The target is the DNA-binding transcriptional regulator LysR from Enterobacterales.

Target sequence: MENYPDVSITVIPQESPVLEEWLSAQRYDFGLTEHLQMPPGTEQQTLGSLNEVCVLPANHPLAQKEVLTPNDFQGQRFISLSLTDSYRQLIDSTFAEHHIERKMVMETHSASSICAMALKGIGISIVNPLTALDFHQQSAGKLALRPLSFSIPFTVSLIKPIHRPSSQLTNIFTQHLKDNFNQIKTQLIFRAVASITASEVKLQTN

Starting antibody Fv, numbered sequentially along each chain: VH: DVQLKQSGSSLVQPSQSLSVTCTVSGFSLTEYAVHWVRQSPGKGLEWLGVIYYNDETDYNAAFISRLSITKDNSKSQVFFKMNSLQARDTAIYYCARLKPSLGSENGKPYWGQGTSVTVSS VL: DIQVTQTPSSLSASLGGKVTITCKTSQDIRRLLAWYQHKPGKGPRLLIHYASTLQPGIPSRFSGSGSGRDYSFSISNLEPEDIATYYCLQKYGPKTFGGGTKLEIK

Computed backbone of the complex, before any changes:
Amino acid sequence: MENYPDVSITVIPQESPVLEEWLSAQRYDFGLTEHLQMPPGTEQQTLGSLNEVCVLPANHPLAQKEVLTPNDFQGQRFISLSLTDSYRQLIDSTFAEHHIERKMVMETHSASSICAMALKGIGISIVNPLTALDFHQQSAGKLALRPLSFSIPFTVSLIKPIHRPSSQLTNIFTQHLKDNFNQIKTQLIFRAVASITASEVKLQTN
Amino acid sequence: DVQLKQSGSSLVQPSQSLSVTCTVSGFSLTEYAVHWVRQSPGKGLEWLGVIYYNDETDYNAAFISRLSITKDNSKSQVFFKMNSLQARDTAIYYCARLKPSLGSENGKPYWGQGTSVTVSS
Amino acid sequence: DIQVTQTPSSLSASLGGKVTITCKTSQDIRRLLAWYQHKPGKGPRLLIHYASTLQPGIPSRFSGSGSGRDYSFSISNLEPEDIATYYCLQKYGPKTFGGGTKLEIK
Repeated sequence: MENYPDVSITVIPQESPVLEEWLSAQRYDFGLTEHLQMPPGTEQQTLGSLNEVCVLPANHPLAQKEVLTPNDFQGQRFISLSLTDSYRQLIDSTFAEHHIERKMVMETHSASSICAMALKGIGISIVNPLTALDFHQQSAGKLALRPLSFSIPFTVSLIKPIHRPSSQLTNIFTQHLKDNFNQIKTQLIFRAVASITASEVKLQTN
Repeated sequence: DVQLKQSGSSLVQPSQSLSVTCTVSGFSLTEYAVHWVRQSPGKGLEWLGVIYYNDETDYNAAFISRLSITKDNSKSQVFFKMNSLQARDTAIYYCARLKPSLGSENGKPYWGQGTSVTVSS
Repeated sequence: DIQVTQTPSSLSASLGGKVTITCKTSQDIRRLLAWYQHKPGKGPRLLIHYASTLQPGIPSRFSGSGSGRDYSFSISNLEPEDIATYYCLQKYGPKTFGGGTKLEIK
């Protein structure tokens, strides 16, 4: 955007069903989604894939470990998303498969609220790594992030109408999003998430 | 009690390989990374590489062509191998469990006792 | 690769005095920088992590500061046990130690 001062961008947050309807009706240039299902009349382009991470206070005993296993969550105070959230359901099923009982102490609708509550010591949780990294940085390292020995996939995709020609502006914006996503991946040091092996950041430690 | 115990000091002839075993106790290699660092008279401390909980490794670019780090989780052992040693590789070699990245206020790094390696000239 | 330039390479100061050591990095490392003390025959001792956070058990006369590419480490009220070589370590990428600063006390 800095190179195109006469351009404006309108961002309209919408739930997936409404976003899918709007893109299918060609009301907007494109959308960002975490869902794998493509709406009719759209095409999907993956921006990147990572795993969700545990968020916890930096002074929590578990923050001394490099990776958390399902057993580490046994009896832990846990902050969850709503029962209808697909990540909540995947997390719940994973712990059930491992016979792990968490102490469900809070339910909220957003990863940002989860990070804020974890920072205050209400409990620990599992959230997308983008929100987690942002709060880690904002908290000056007081919120810790840890990878999991199991996978909760987090994928961000661009969706756009199938028959809409790409503009130069749309392509430039899309490439900027990809570059920022890759830059965030290089800040993450978890070898269990996507291949971060080049000359970029491979390991961050405190 | 967290401990890292290294194999003893060695005298190595030029062009030969160095092998050091780091046996850990008080923690699991499936949950912690182990780093290797050396201290040489001319260069001070150099980070050499790391093996992560999932067997992935990262190496210092200057050493990547001749360094191999592996482990056996069931034996709690990390194996360091460096090939083609020369006199400049004379140093004390350490294995270490360092503090994790991305937030840790509790805990401390744990170091092995060091393995003194002399490469005869 | 992230380059770390630590200055000075050696330093001489009086007991009870104050010294300051700096590390500059080739790119922003988001405060992921630690300071170590190293004495011959012992493993390195962590003093400060995350640029300014004292490790538990480390006296408050040790301090660190900085952000971005510029970081500082200070020792006040110098004591004889502070004779050592001091290193910064960047943790943002593949770990890189600074060149070290050898501290002598007159």

All structures and binding outcomes are predictions from modeled complexes, not measurements.

Heavy A33D + E56I + N106F scores far below the starting sequence, which remains the parent sequence. Originally, the heavy A33 backbone hydrogen-bonds to target E66, heavy E56 forms a salt bridge with target R191, and heavy N106 hydrogen-bonds to the target N59 backbone. The variant cannot be placed reliably. An acid beside target E66 and the loss of polar partners are both plausible causes.

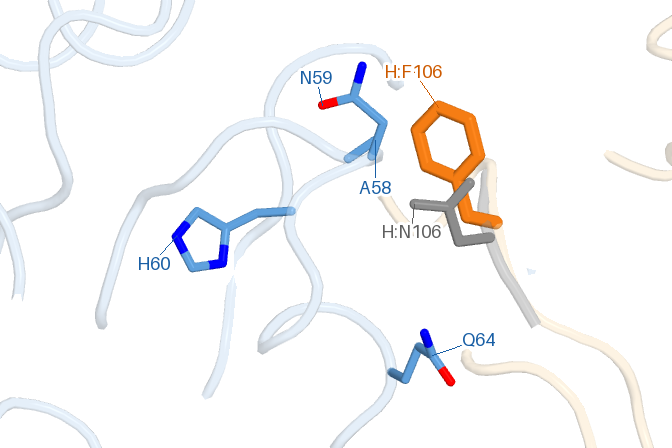
Heavy N106F is overlaid on the parent pose near target N59 and Q64, with the old side chain gray, the new one orange and target residues blue. Each close-up shows one of several predicted models, with close polar atoms joined by dashes; the text follows the consensus of the predictions, so the two can differ.

Heavy P100G + heavy S101T + light L32I is predicted to impair binding severely, leaving no dependable pose. Of the three original residues, only heavy P100 makes steady contact, against target R146. Glycine may both remove that packing and loosen CDR-H3.

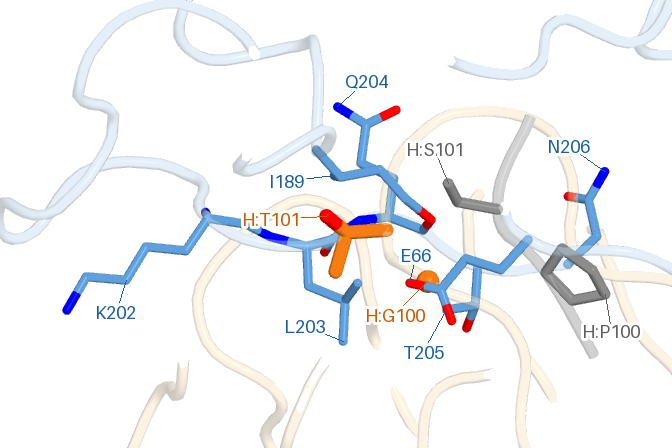
Heavy P100G + S101T is overlaid on the parent pose, with target E66 and I189.

Heavy E31K + Y52T scores below the parent sequence. Heavy E31 pairs with target K65, and heavy Y52 lies against target R191. The new contacts are uncertain, but lysine could repel target K65, and threonine offers less packing surface than tyrosine.

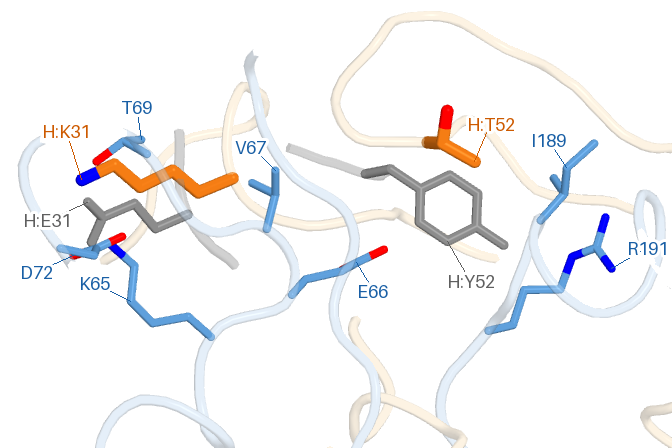
Heavy E31K + Y52T is shown with target K65, D72 and R191.

With heavy D58N + L102F, predicted binding is essentially unchanged. The phenylalanine keeps leucine's contacts and adds target L133, L188 and R191. Meanwhile, the pose shifts, heavy N58 settles against target F190, and heavy positions 56 and 58 lose their salt bridges to target R191. Gains and losses may cancel, and neither change is kept.

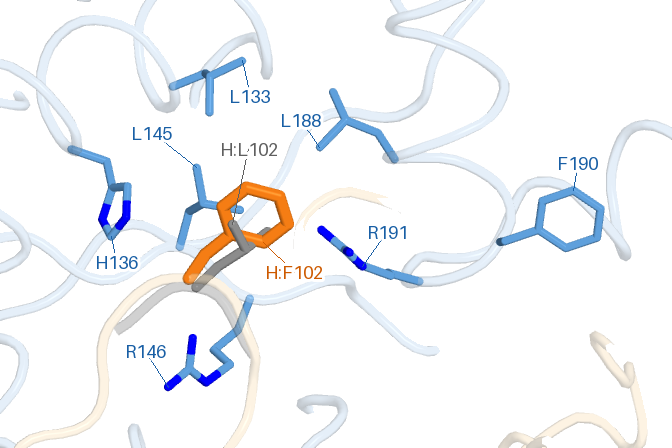
Heavy L102F is shown among target L133, H136, L145 and L188.

Heavy Y53G + L102Y is predicted to improve binding and becomes the parent sequence. In a shifted pose, heavy Y102 retains the backbone hydrogen bonds to target L145 and R146 while reaching target L133 and I189, and the heavy G103 backbone gains a bond to target H136. This fuller fit may outweigh the loss of heavy Y53 packing against target V67 and A192, and of the heavy Y52 and E56 contacts with target R191.

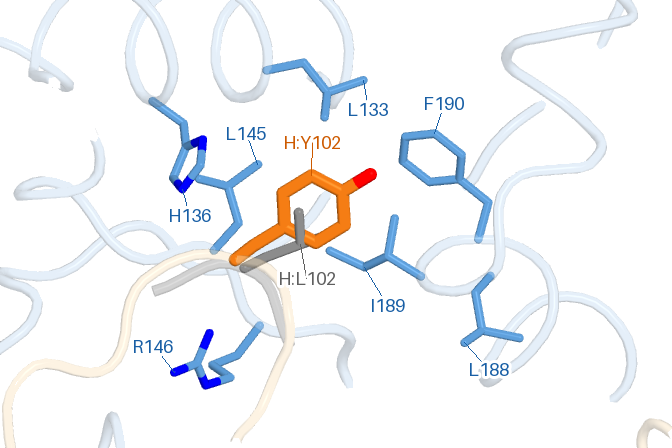
Heavy L102Y is shown among target L133, H136, L145 and I189.

Heavy D58N + heavy G103Y + light R30S is predicted to destabilize the complex greatly, and no reliable arrangement emerges. In the parent sequence, heavy D58 pairs with target R191, light R30 grazes target Q137, and the heavy G103 backbone bonds to target H136 and R146. Because heavy D58N appeared earlier in a neutral variant, crowding by a ring in place of glycine is a likelier explanation.

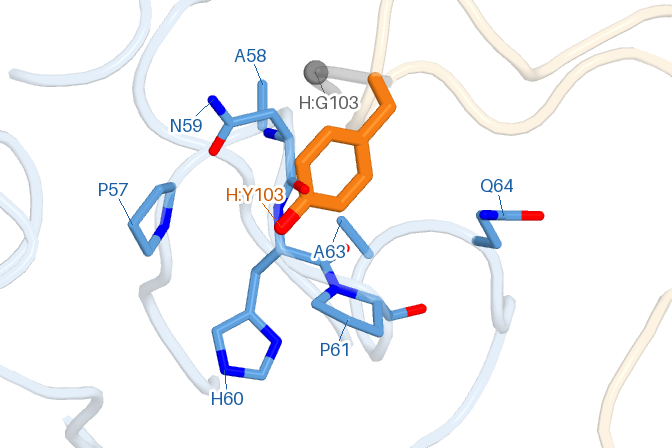
Heavy G103Y is overlaid on the parent pose near target A58, N59 and Q64.

Heavy L98M + heavy Y102L + light R30E scores far below the parent sequence. Heavy L102 keeps its backbone bonds but trades target L133 and I189 for V193, and heavy G103 loses its bond to target H136. Heavy position 98 still only brushes target E66, while light E30 gains a salt bridge to target R191. These modest differences do not explain so large a drop.

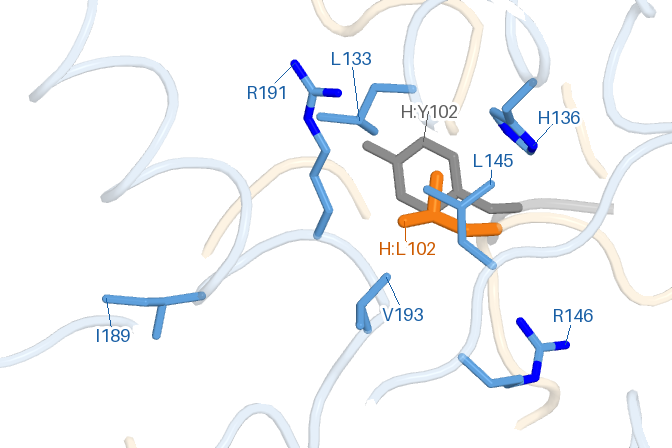
Heavy Y102L is shown with target L133, H136, I189 and V193.

Heavy E56W + Y102S + G103N is predicted to diminish binding sharply. The changes replace a glutamate resting on target S195, the ring lying against target L133, H136, L145 and I189, and the adjacent glycine. No trustworthy pose results. Serine may be too small for this largely nonpolar patch, and asparagine may restrict the loop's backbone.

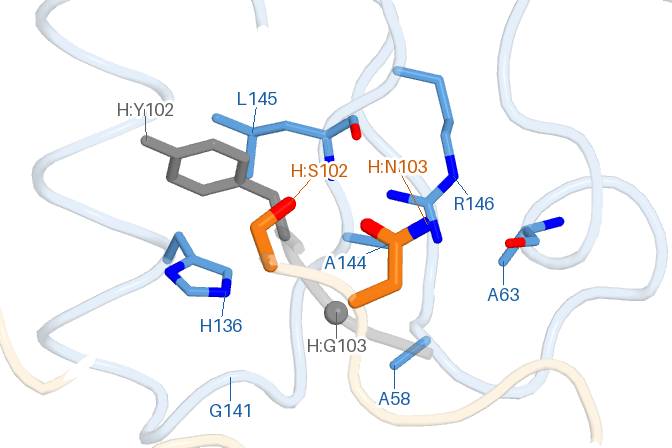
Heavy Y102S + G103N is overlaid on the parent pose near target H136, L145 and R146.

Heavy E31Q + heavy G53Y + light R30I scores above the parent sequence and replaces it. Heavy Q31 gives up the salt bridge to target K65 but keeps the packing there and the backbone bond to target E66, and it no longer puts a negative charge near target D72. The restored heavy Y53 covers target V67 and V193, while light I30 rests more fully on target Q137 than arginine did. Any of these could offset the lost bond between heavy G103 and target H136.

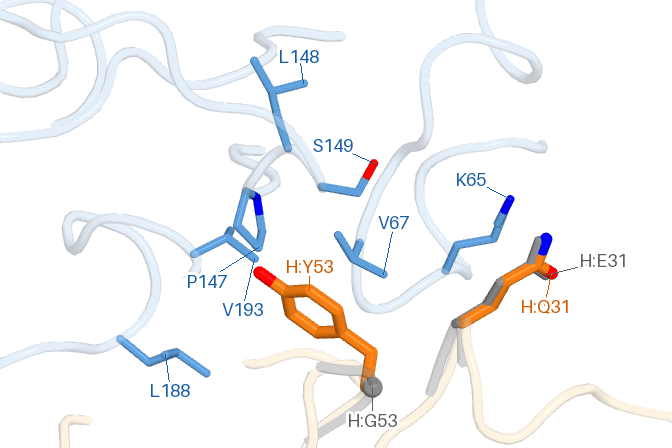
Heavy E31Q + G53Y is shown with target K65, V67 and V193.

Heavy A33V + E56Q + Y102E is predicted to destabilize the complex severely, and its placement is uncertain. In the parent sequence, heavy A33 skims target E66, heavy E56 again pairs with target R191, and heavy Y102 supplements its packing with a hydrogen bond to target Q187. Burying a carboxylate beside target L133 and L145 is probably costly, although the other changes may contribute.

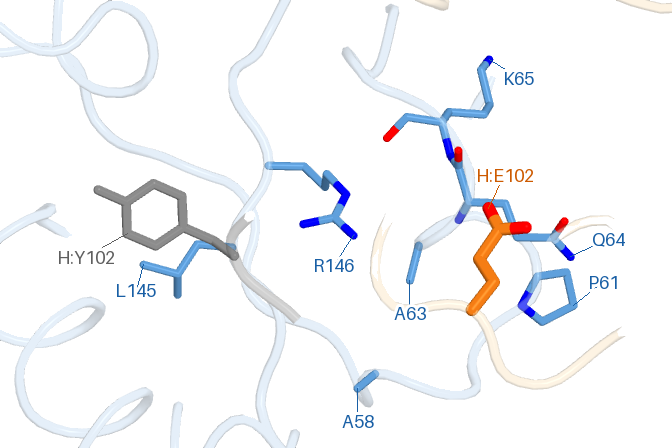
Heavy Y102E is overlaid on the parent pose, with target Q64, L145 and R146.

Heavy E56L + Y102Q scores far below the parent sequence, with no well-defined pose. Leucine cannot maintain the salt bridge to target R191, and glutamine brings a polar amide to the patch around target L145. Together with the serine and glutamate variants, this suggests that heavy position 102 needs a hydrophobic residue. All three also replace heavy E56, however, so the effects cannot be separated.

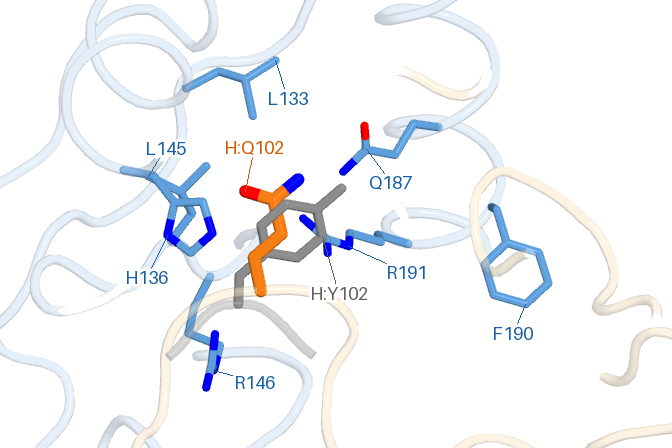
Heavy Y102Q is shown among target L133, H136, L145 and Q187.

Heavy Y102L + heavy E105L + light K95Y is predicted to boost binding and is carried forward. Heavy L102 releases target L133, Q187 and I189 but keeps its backbone bonds and its packing against target H136 and L145. Heavy L105 holds target A58 and N59 without the former salt bridge to target K142. Light Y95 makes a new, faint contact with target R191. Elsewhere, heavy Q31 gains target V67 and T69, while heavy N106 leaves target Q64. The source of the gain is unclear, but leucine evidently suffices at heavy position 102, so the earlier drop with heavy Y102L probably involves its companion changes or a different sequence background.

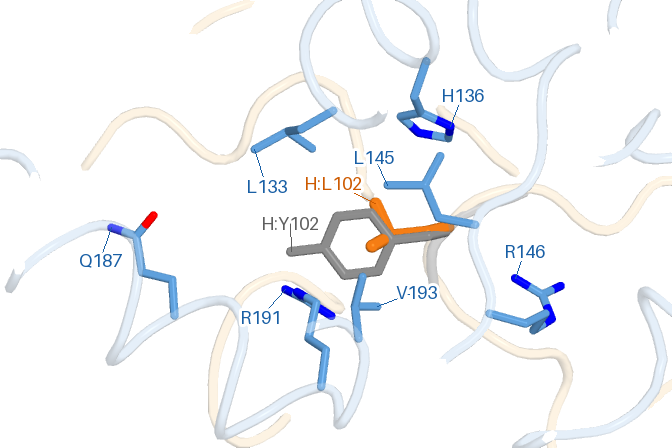
Heavy Y102L is shown with target H136, L145, R146 and Q187.

Heavy Y52F + heavy N106Y + light Y95V is predicted to impair binding greatly. Heavy Y52 lies against target F190 and hydrogen-bonds to its backbone, whereas phenylalanine, lacking the hydroxyl, only grazes target E66. Heavy Y106 spreads over target N59, H60, P61 and Q64, exchanging asparagine's bond to target N59 for a backbone bond to target A58. As the pose shifts, light positions 30 and 95 lose contact. The added packing apparently cannot compensate for the interactions lost.

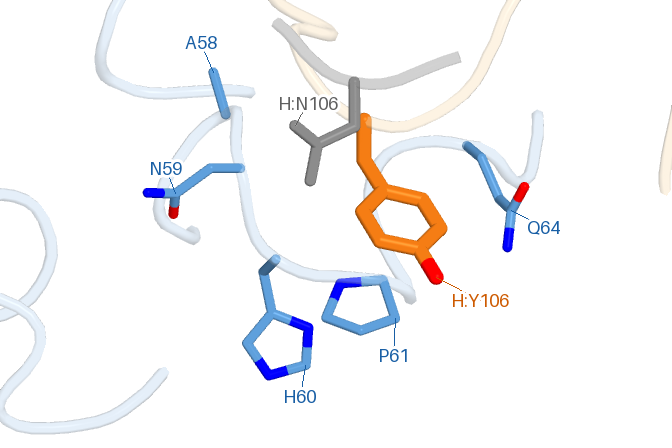
Heavy N106Y is shown with target N59, H60, P61 and Q64.

Heavy S101T + heavy G107A + light L32F scores level with the parent sequence and is not retained. Heavy A107 firms up a marginal contact with target Q64, and light F32 lies against target H136 and I189. In exchange, heavy T101 loses serine's hydrogen bond to target R191, and heavy N106 disengages from target N59. New packing seems to balance the lost polar contacts.

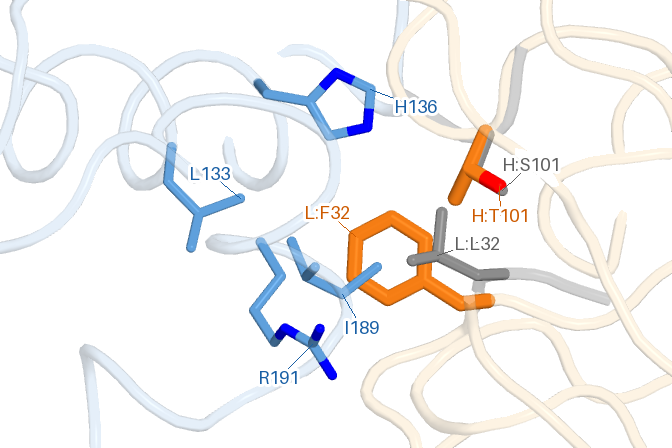
Light L32F + heavy S101T is shown with target H136, I189 and R191.

Heavy Y32S + Y53D is predicted to diminish binding steeply. Heavy Y32 normally lies along target Q64 and K65, and heavy Y53 covers target V67. The variant finds no convincing pose, perhaps because small polar residues cannot replace these rings. An improved variant carried glycine at heavy position 53, so losing heavy Y32 or adding an acid is more suspect than losing heavy Y53 itself.

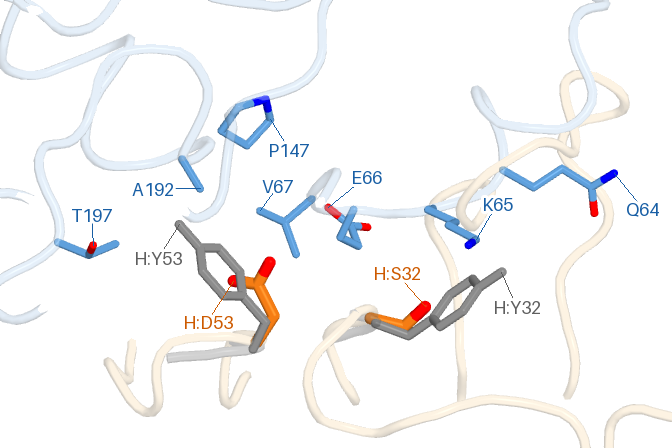
Heavy Y32S + Y53D is overlaid on the parent pose near target Q64, K65, E66 and V67.

The best design carries heavy E31Q + heavy E105L + light R30I + light K95Y, with heavy Y53 and L102 back as they began. It scores far above the starting sequence, and its interface is modeled with confidence.

Final sequence: VH: DVQLKQSGSSLVQPSQSLSVTCTVSGFSLTQYAVHWVRQSPGKGLEWLGVIYYNDETDYNAAFISRLSITKDNSKSQVFFKMNSLQARDTAIYYCARLKPSLGSLNGKPYWGQGTSVTVSS VL: DIQVTQTPSSLSASLGGKVTITCKTSQDIIRLLAWYQHKPGKGPRLLIHYASTLQPGIPSRFSGSGSGRDYSFSISNLEPEDIATYYCLQKYGPYTFGGGTKLEIK

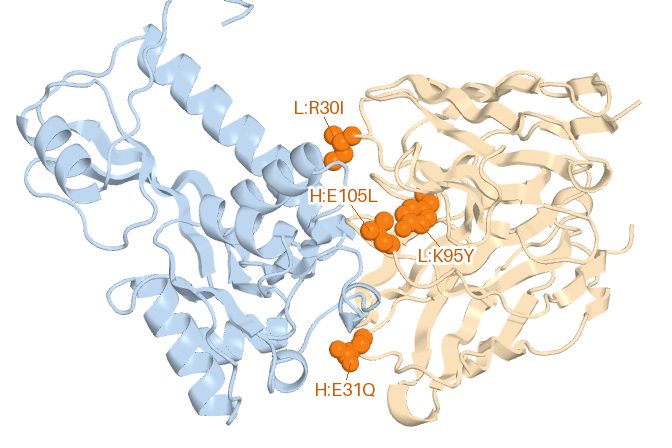
The final complex shows the target in pale blue, the binder in pale orange and the side chains that differ from the start as orange spheres.

The predictions favor a binder anchored by CDR-H3 backbone hydrogen bonds, from heavy positions 102 and 103 to the target strand at L145 and R146, and from heavy position 105 to target A58. Heavy position 102 suits leucine or an aromatic residue, flanked by heavy P100 and G103, while heavy position 105 needs no charge. Along target Q64 to T69, the preferred set is a neutral, hydrogen-bonding heavy Q31, a small heavy A33 and aromatic heavy Y32 and Y53. Polar side chains on heavy Y52, S101 and N106 engage target F190, R191 and N59, respectively. Light I30, Y50 and Y92 add packing against target Q137, A140 and Q187.

The predictions disfavor serine, glutamate or glutamine at heavy position 102, larger residues at heavy 103, rings at heavy 106, lysine at heavy 31, and acids at heavy 33, heavy 53 or light 30. Every variant that replaces heavy Y32, Y52, E56 or P100 also scores below its parent sequence. Because all changes come in combinations, these preferences for individual positions remain inferences.